# Substitutions in a minibinder against an HPt domain-containing protein

The target was an HPt domain-containing protein from Monoglobus pectinilyticus.

Target sequence: MTIIEFWDELGIDKDEVSARFVGNMDLAAKCTMKYIDDNTFNELQTAMAEQNYSGIEIAAHTLKGVAGNLGFSEIQKIGQRMVDNVRANIYDSLDEDFEKLKIEQKKVCELAKQL

Starting binder sequence: SIKGPDGIWRLRIVFDSPNLQPLDIEAEEEEDAKVAEYLAFLLWVAAFADGDQEIIDQAKELIPRVHAYLASRPGVRGLPSKKELEAIVDELTQ

Backbone model:
């Protein structure tokens, strides 16, 4: 599977994401593979299990930033909502948001294994 | 980045390396905050290069260009100097 086919399967804006890598498709694919190997999602999961709200904010902030640049807009949106809620001391929706985030993360990671 | 109540966009970049202090970047314009997020992304790319020289070379090419753009923007504060950024990249890519 090419990186372009990967973006098409996820409905990602190919022109926008490609521009961030200056048309370097090999770099885009390598960074996508690094995303699935990245420990930030596991750090978020640990922080959620411990109710470590500072850790949740940090990990969700990092995750949404990287995901957004890779074109994973739903992950970015959910991560941003988690960051905003923690900053506002609103914790009652975090479990629901994290469950949605896990679904989106799994979808991206399973497809990225075919790169 | 997040828009504060004062209208300023703020971004904190945290590194896994204990030798690196976080960066706190502010931007008055949303578009400049998005470029700062792209800088944070490029630093993430450098940090996870794992000795892949092709990734390291691309990060070392792109990061100074993004930094020069941000350094030229009025209303961008907290940006490291070019020399400080080079040291950060060198630490991240070792």
């Amino acid at each position: 599977m090419t990186i372009i086919e990967f973006w098409d399967e996820l409905g990602i804006d190919k022109d926008e994401v490609s521009a961030r890598f200056v048309g370097n498709m090999d770099l885009a694919a390598k960074c996508t593979m690094k995303y699935i190997d990245d420990n930030t999602f596991n750090e978020l999961q640990t922080a959620m299990a411990e109710q470590n709200y500072s850790g949740i904010e940090i990990a969700a902030h990092t995750l949404k930033g990287v995901a957004g640049n890779l074109g994973f807009s739903e992950i970015q949106k959910i991560g941003q909502r988690m960051v905003d809620n923690v900053r506002a001391n609103i914790y009652d929706s975090l479990d629901e948001d994290f469950e949605k985030l896990k679904i989106e993360q799994k979808k991206v990671c399973e497809l990225a294994k075919q790169l | 980045s997040i828009k504060g109540p004062d209208g300023i966009w703020r971004l904190r970049i945290v590194f896994d390396s204990p030798n690196l202090q976080p960066l706190d970047i502010e931007a008055e314009e949303e578009e400049d905050a998005k470029v700062a997020e792209y800088l944070a992304f490029l630093l993430w790319v450098a940090a996870f290069a794992d000795g892949d020289q092709e990734i390291i070379d691309q990060a070392k090419e792109l990061i100074p260009r993004v930094h020069a753009y941000l350094a030229s923007r009025p209303g961008v504060r907290g940006l490291p100097s070019k020399k400080e950024l080079e040291a950060i990249v060198d630490e991240l890519t070792q």

Every structure and binding effect described here was computed, and none was measured.

## Tryptophan 44 to tyrosine

In the tryptophan 44 to tyrosine mutant, predicted recognition of the target was poorer than in the starting design. Trp44, on the binder's first helix, had rested against the target's Lys34, Tyr35, Asp38 and Val66. The mutant could not be placed reliably, perhaps because a smaller ring covered too little of that surface. The starting design remained the current lead.

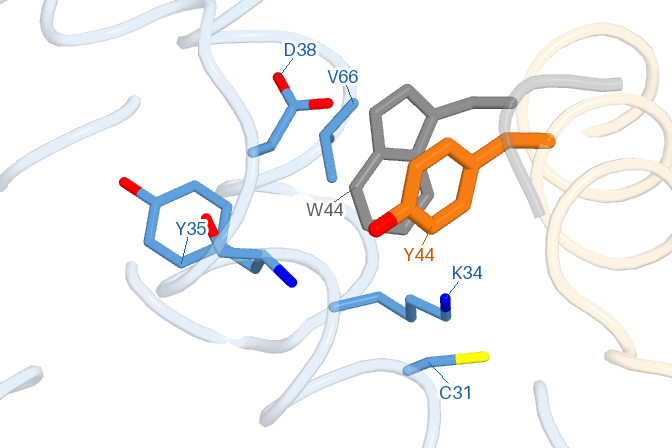
Tryptophan 44 to tyrosine near target Lys34, Tyr35, Asp38 and Val66, with the old side chain gray, the new one orange and target residues blue. Each close-up shows one of several predicted models, with close polar atoms joined by dashes; a bond that most other predictions lack is treated as absent in the text.

## Serine 1 to isoleucine and phenylalanine 41 to tyrosine

With these substitutions, the target was expected to be held more weakly. The binder's terminal Ser1 had only grazed target His61 and Lys64, whereas Phe41, on the first helix, lay against target Phe21, Val66, Asn69 and Leu70. No dependable pose emerged. A hydroxyl may have suited that largely nonpolar site badly, but the effects could not be separated. Neither substitution was kept.

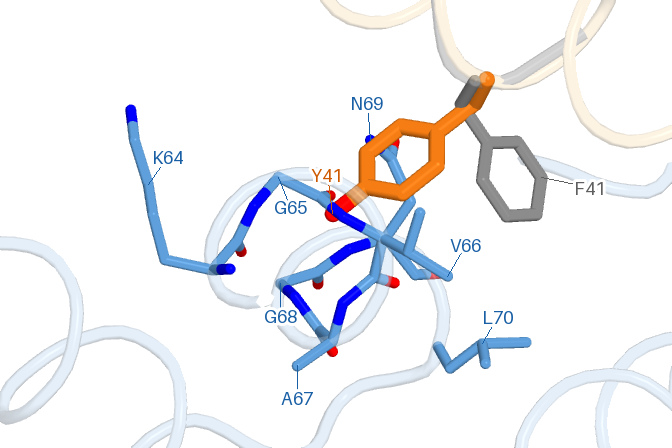
Phenylalanine 41 to tyrosine, laid onto the earlier pose, near target Val66, Asn69 and Leu70.

## Phenylalanine 41 to glutamine and alanine 49 to aspartate

This mutant, modelled with the target, appeared a much weaker binder. It removed the ring at position 41 and put a charge on the same helix where Ala49 had brushed target Lys34. Its placement was too uncertain to reveal new contacts or apportion blame, and it was dropped.

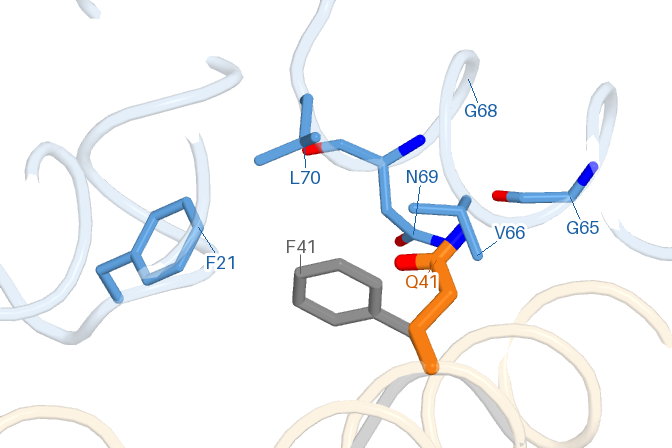
Phenylalanine 41 to glutamine, laid onto the earlier pose, near target Phe21, Val66, Asn69 and Leu70.

## Glutamine 58 to histidine

Predicted recognition was far better with glutamine 58 to histidine. On the binder's second helix, Gln58 had scarcely reached target Asn24 and Leu27. Histidine settled against Leu27, suggesting that this leucine rewarded a closer-fitting partner. Elsewhere, binder Ile2, Leu11 and Glu37 gained contact with target Val83, His61 and Gly65, respectively. This mutant became the current lead.

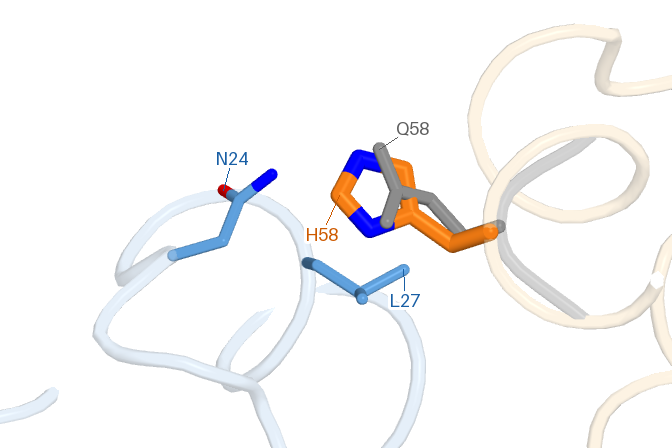
Glutamine 58 to histidine beside target Asn24 and Leu27.

## Isoleucine 2 to glutamate and asparagine 19 to serine

The target was expected to be held far more weakly by this mutant. Ile2, on the binder's first strand, had leaned on target Val83 and Arg87. Glutamate formed a salt bridge with Arg87, but left Val83 and approached the like-charged target Asp84. Binder Trp44 also lost a hydrogen bond to target Asp38. Loop position 19 made no lasting target contact either way, so glutamate was the likelier cause. Both substitutions were discarded.

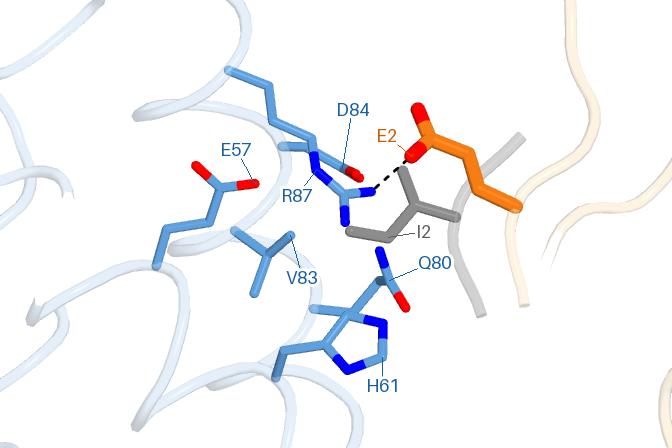
Isoleucine 2 to glutamate near target Val83, Asp84 and Arg87.

## Tyrosine 38 to glutamate

Modelled in complex, the tyrosine 38 to glutamate mutant seemed a weaker binder. Tyr38, on the first helix, had lain along target Arg20 and hydrogen-bonded to its backbone. Glutamate instead met target Val22, in a different binding pose. A carboxylate cannot donate a hydrogen bond to a backbone carbonyl, which may have mattered here. The current lead stood.

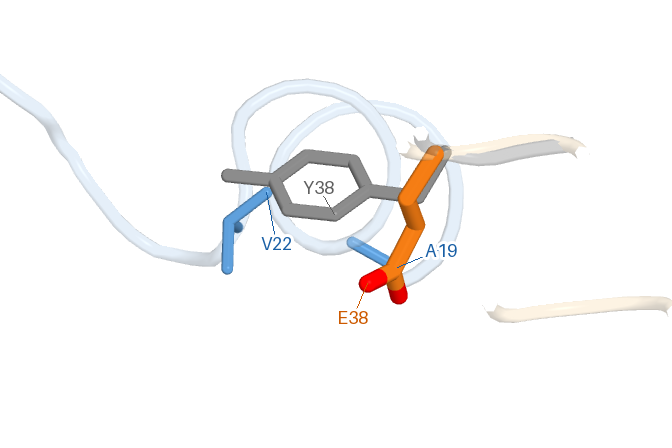
Tyrosine 38 to glutamate near target Ala19 and Val22, with the old binder laid onto the new pose.

## Phenylalanine 41 to tyrosine

With phenylalanine 41 to tyrosine alone, predicted recognition was far poorer. The current lead's Phe41 sat against target Phe21, Asn69 and Leu70, while the mutant found no trustworthy pose. Only a hydroxyl had been added, suggesting too little room, or no polar partner, at the ring's tip. Phenylalanine stayed.

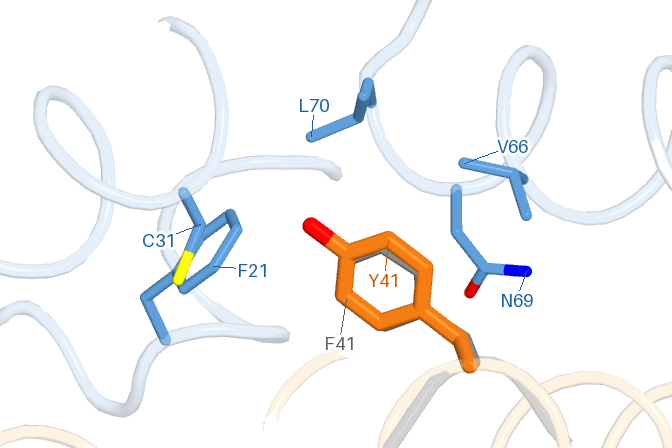
Phenylalanine 41 to tyrosine, laid onto the earlier pose, near target Phe21, Asn69 and Leu70.

## Serine 1 to asparagine and glutamate 37 to lysine

This pair was expected to loosen the hold on the target greatly. Both original residues had engaged target Lys64, Ser1 through a backbone hydrogen bond and first-helix Glu37 through a salt bridge. Neither replacement kept steady target contact, and the binder shifted, pulling its Ile2 and Leu11 away. Reversing a charge opposite a lysine was a plausible, though unisolated, cause. Neither was retained.

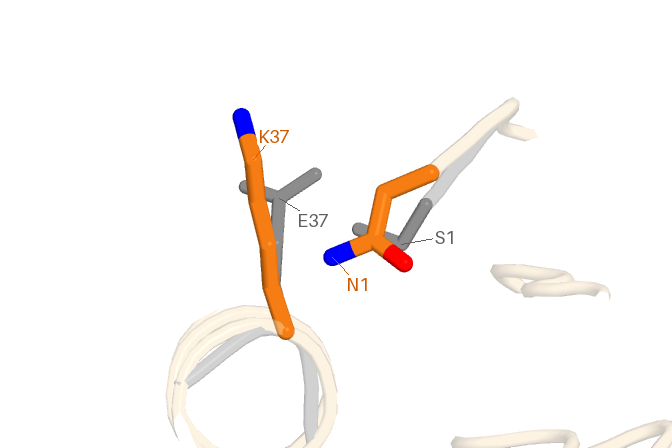
Glutamate 37 to lysine and serine 1 to asparagine, with the old binder laid onto the new pose and no target residue near enough to draw.

## Histidine 58 to leucine

The histidine 58 to leucine mutant seemed about as strong a binder in the model. Leucine preserved the contact with target Leu27, although binder Ile55 lost touch with target Lys30. Covering Leu27 apparently mattered more than having an imidazole ring. The current lead kept His58.

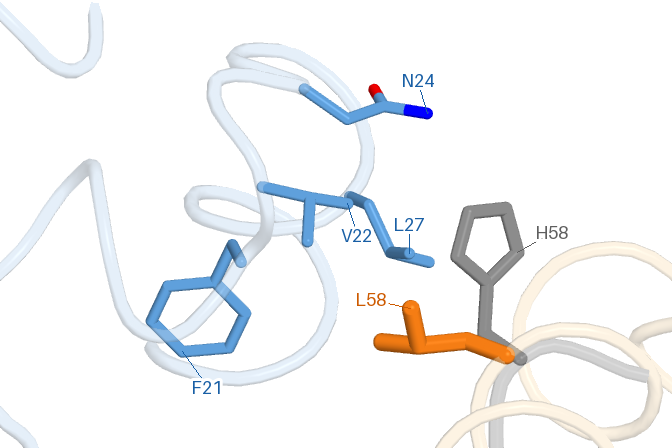
Histidine 58 to leucine near target Asn24 and Leu27.

## Serine 1 to aspartate and isoleucine 2 to phenylalanine

Predicted recognition was poorer in this double mutant. The backbone hydrogen bond at position 1 moved from target Lys64 to His61, and Phe2 retained target Arg87 but lost Val83. As with glutamate at position 2, leaving that valine may have been costly, although Asp1 could have contributed. The pair was set aside.

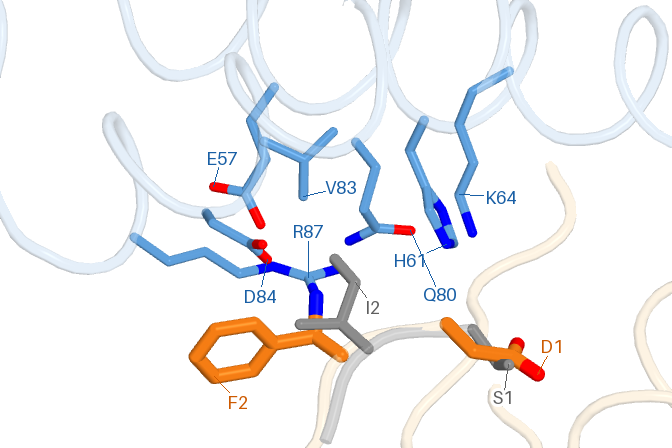
Isoleucine 2 to phenylalanine and serine 1 to aspartate near target His61, Lys64, Val83 and Arg87.

## Phenylalanine 41 to alanine

With phenylalanine 41 to alanine, the target was expected to be held far more weakly. Alanine reached only target Arg20, giving up Phe21, Asn69 and Leu70. The binder shifted, bringing its Val45 to Phe21 and its Trp44 to Asn69, but these contacts apparently could not replace the ring. The substitution was rejected.

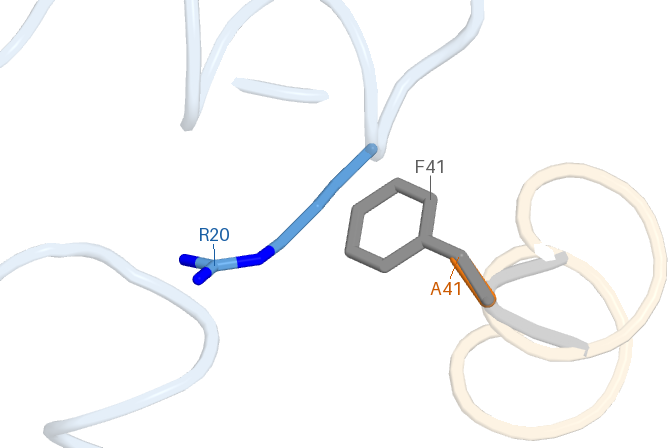
Phenylalanine 41 to alanine beside target Arg20, with the old binder laid onto the new pose.

## Tyrosine 38 to arginine

The modelled tyrosine 38 to arginine mutant appeared a much stronger binder. Arginine exchanged tyrosine's hydrogen bond to the backbone of target Arg20 for one to the backbone of Ala19. Unlike glutamate, it offered a long hydrogen-bond donor, which plausibly suited this site.

The pose shifted too. Binder Phe41 gained target Arg20, and Trp44 gained target Asn69 and Leu70, while binder Ile2 and Leu11 lost their contacts with target Val83, Arg87 and His61. Those contacts were evidently dispensable in this arrangement. The mutant, carrying Arg38 and His58, became the current lead.

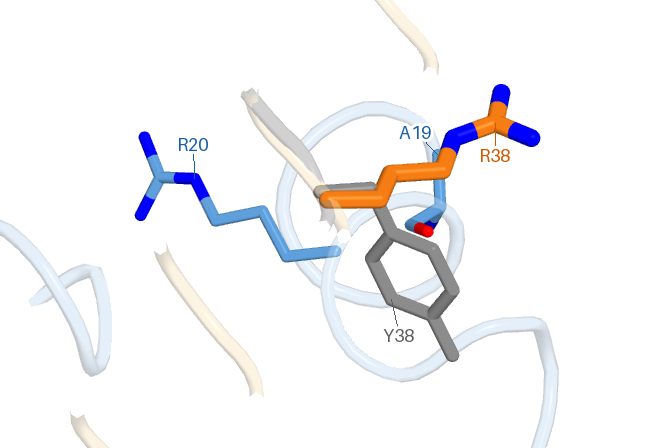
Tyrosine 38 to arginine near target Ala19 and Arg20, with the old binder laid onto the new pose.

## Phenylalanine 41 to glycine

In the phenylalanine 41 to glycine mutant, predicted recognition was far poorer. The ring had been lodged against target Arg20, Phe21 and Asn69, whereas glycine merely skimmed Arg20. Binder His58 also lost its hydrogen bond to target Asn24. As with alanine, the site was probably left underfilled, and glycine may also have loosened the helix. The current lead was unchanged.

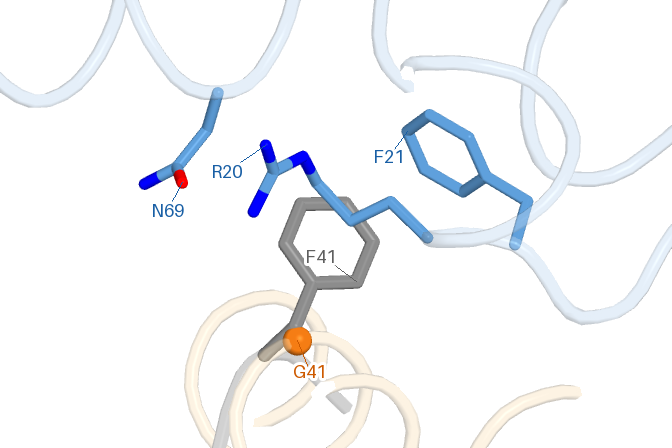
Phenylalanine 41 to glycine near target Arg20, Phe21 and Asn69.

## Leucine 42 to methionine and leucine 62 to alanine

These substitutions were expected to weaken the hold on the target. On the first helix, Met42 reached target Phe21, where leucine had made only glancing contacts nearby. On the second, Ala62 gave up leucine's contact with target Asn24. Binder Arg38 lost its hydrogen bond, and Val45 parted from target Leu27 and Cys31. The losses seemingly outweighed the gain, though neither substitution could be singled out. Both leucines stayed.

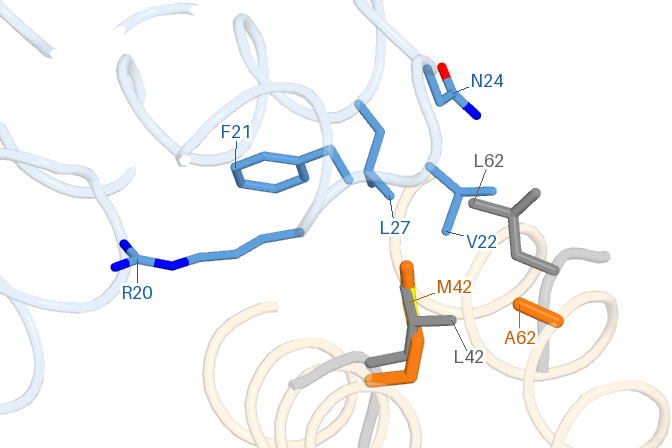
Leucine 42 to methionine and leucine 62 to alanine near target Phe21, Val22, Asn24 and Leu27.

## Arginine 38 to lysine and phenylalanine 41 to tyrosine

In the model, this mutant looked a much weaker binder. Lys38 touched target Ala19 without arginine's hydrogen bond, and Tyr41 kept target Arg20 and Asn69 but lost Phe21. Binder His58 also disengaged from target Asp26. Tyrosine had already fared badly alone, so lysine's share was unclear. Neither was carried forward.

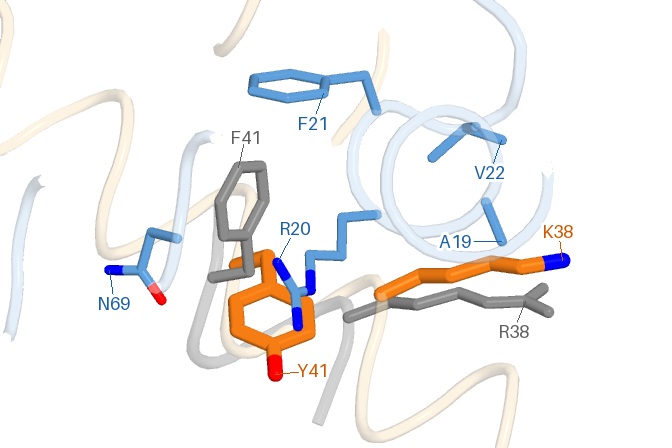
Phenylalanine 41 to tyrosine and arginine 38 to lysine near target Ala19, Arg20, Phe21 and Asn69.

## Phenylalanine 41 to histidine and histidine 58 to leucine

Predicted recognition was better with this pair. His41 preserved the contacts with target Arg20, Phe21 and Asn69, suggesting that a compact flat ring sufficed. Leu58 surrendered hydrogen bonds to target Asn24 and Asp26, but lay against Asp26, Leu27 and now Lys30. Binder Leu42 and Val66 both gained contact with target Val22. Leucine 58 had been neutral earlier, but in another pose, so neither substitution could take sole credit. This mutant became the current lead.

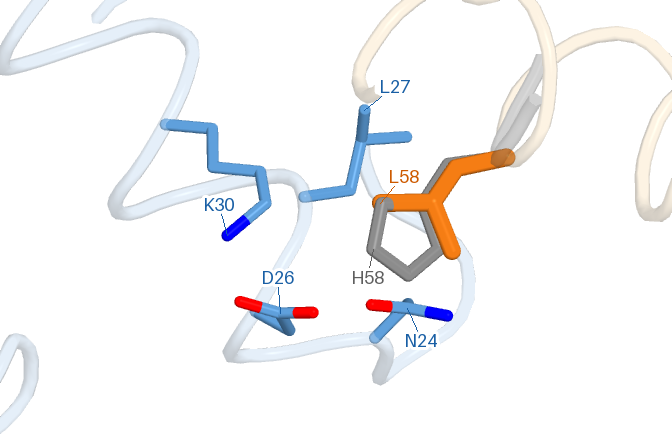
Histidine 58 to leucine near target Asn24, Asp26, Leu27 and Lys30.

## Tryptophan 44 to leucine

With tryptophan 44 to leucine, the target was expected to be held far more weakly. Tryptophan had spanned target Val66, Asn69 and Leu70, of which leucine kept only Asn69. Binder Arg38 lost its hydrogen bond too. Together with the tyrosine result, this pointed to a need for the broad indole surface. Trp44 was retained.

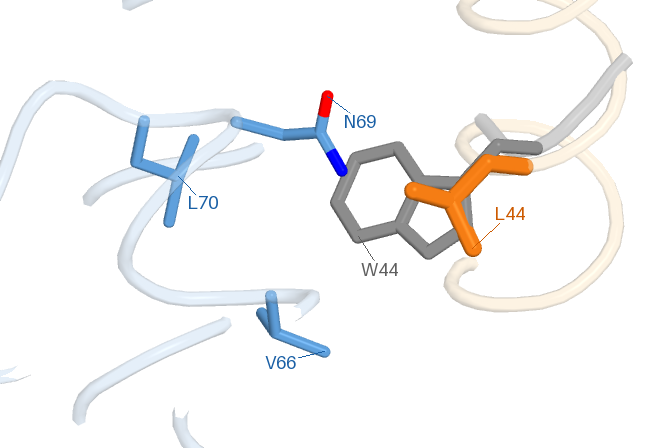
Tryptophan 44 to leucine near target Val66, Asn69 and Leu70.

## Glutamate 54 to tyrosine and isoleucine 55 to aspartate

This second-helix mutant, modelled in complex, seemed a much weaker binder. Tyr54 touched target Lys30 as glutamate had. Ile55 had nestled against target Lys30, Cys31 and Lys34, while aspartate left Cys31, met Leu27 and formed a salt bridge with Lys34. The cost of placing a carboxylate in a hydrophobic spot may have exceeded that bridge's value, although aspartate was not tested alone. Both were dropped.

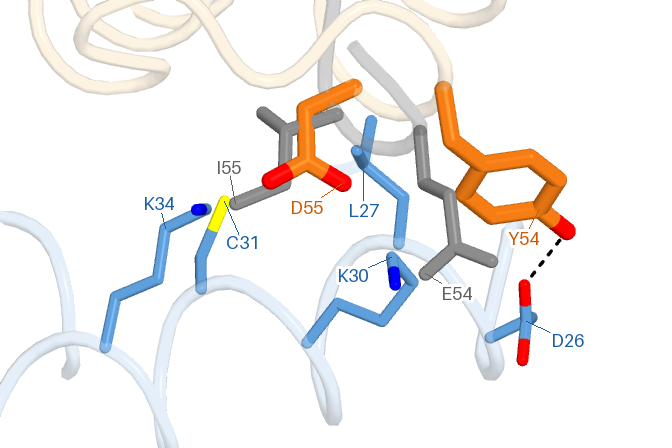
Isoleucine 55 to aspartate and glutamate 54 to tyrosine near target Leu27, Lys30, Cys31 and Lys34.

## Glutamate 54 to lysine

In the glutamate 54 to lysine mutant, predicted recognition was essentially intact. Either side chain lay against target Lys30, suggesting that charge mattered little here in this pose. The current lead kept Glu54.

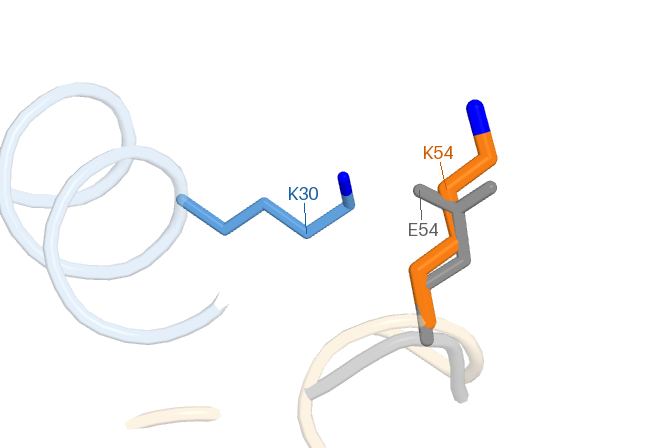
Glutamate 54 to lysine beside target Lys30.

## The resulting design

The best design overall carried tyrosine 38 to arginine, phenylalanine 41 to histidine and glutamine 58 to leucine. It was predicted to bind far better than the starting design, with a confidently modelled interface.

Final binder sequence: SIKGPDGIWRLRIVFDSPNLQPLDIEAEEEEDAKVAERLAHLLWVAAFADGDQEIIDLAKELIPRVHAYLASRPGVRGLPSKKELEAIVDELTQ

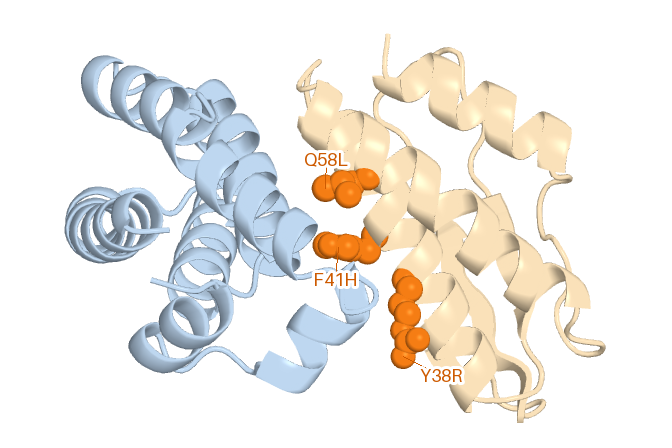
The whole final complex, with the target pale blue, the binder pale orange and side chains differing from the start as orange spheres.

## What the predictions favor

On the binder's first helix, the predictions favored arginine at 38, bonding to the backbone of target Ala19, and tryptophan at 44, covering target Val66, Asn69 and Leu70. Position 41 was best served by a compact ring, phenylalanine or histidine, against target Arg20, Phe21 and Asn69. Binder Val45 and Phe48, never varied, met target Cys31 and the surface around it.

On the second helix, they favored leucine or histidine over glutamine at 58, against target Leu27. With less certainty, they supported hydrophobic Ile55 beside target Cys31 and Leu62 beside target Asn24. Binder Leu42 and Val66 flanked target Val22, while position 54 tolerated either charge.

The substitutions to avoid were tyrosine, alanine or glycine at 41, smaller side chains at 44 and glutamate at 38. Mutants that gained a salt bridge while losing hydrophobic contact also fared badly, so the predictions favored keeping the target's nonpolar patches closely covered.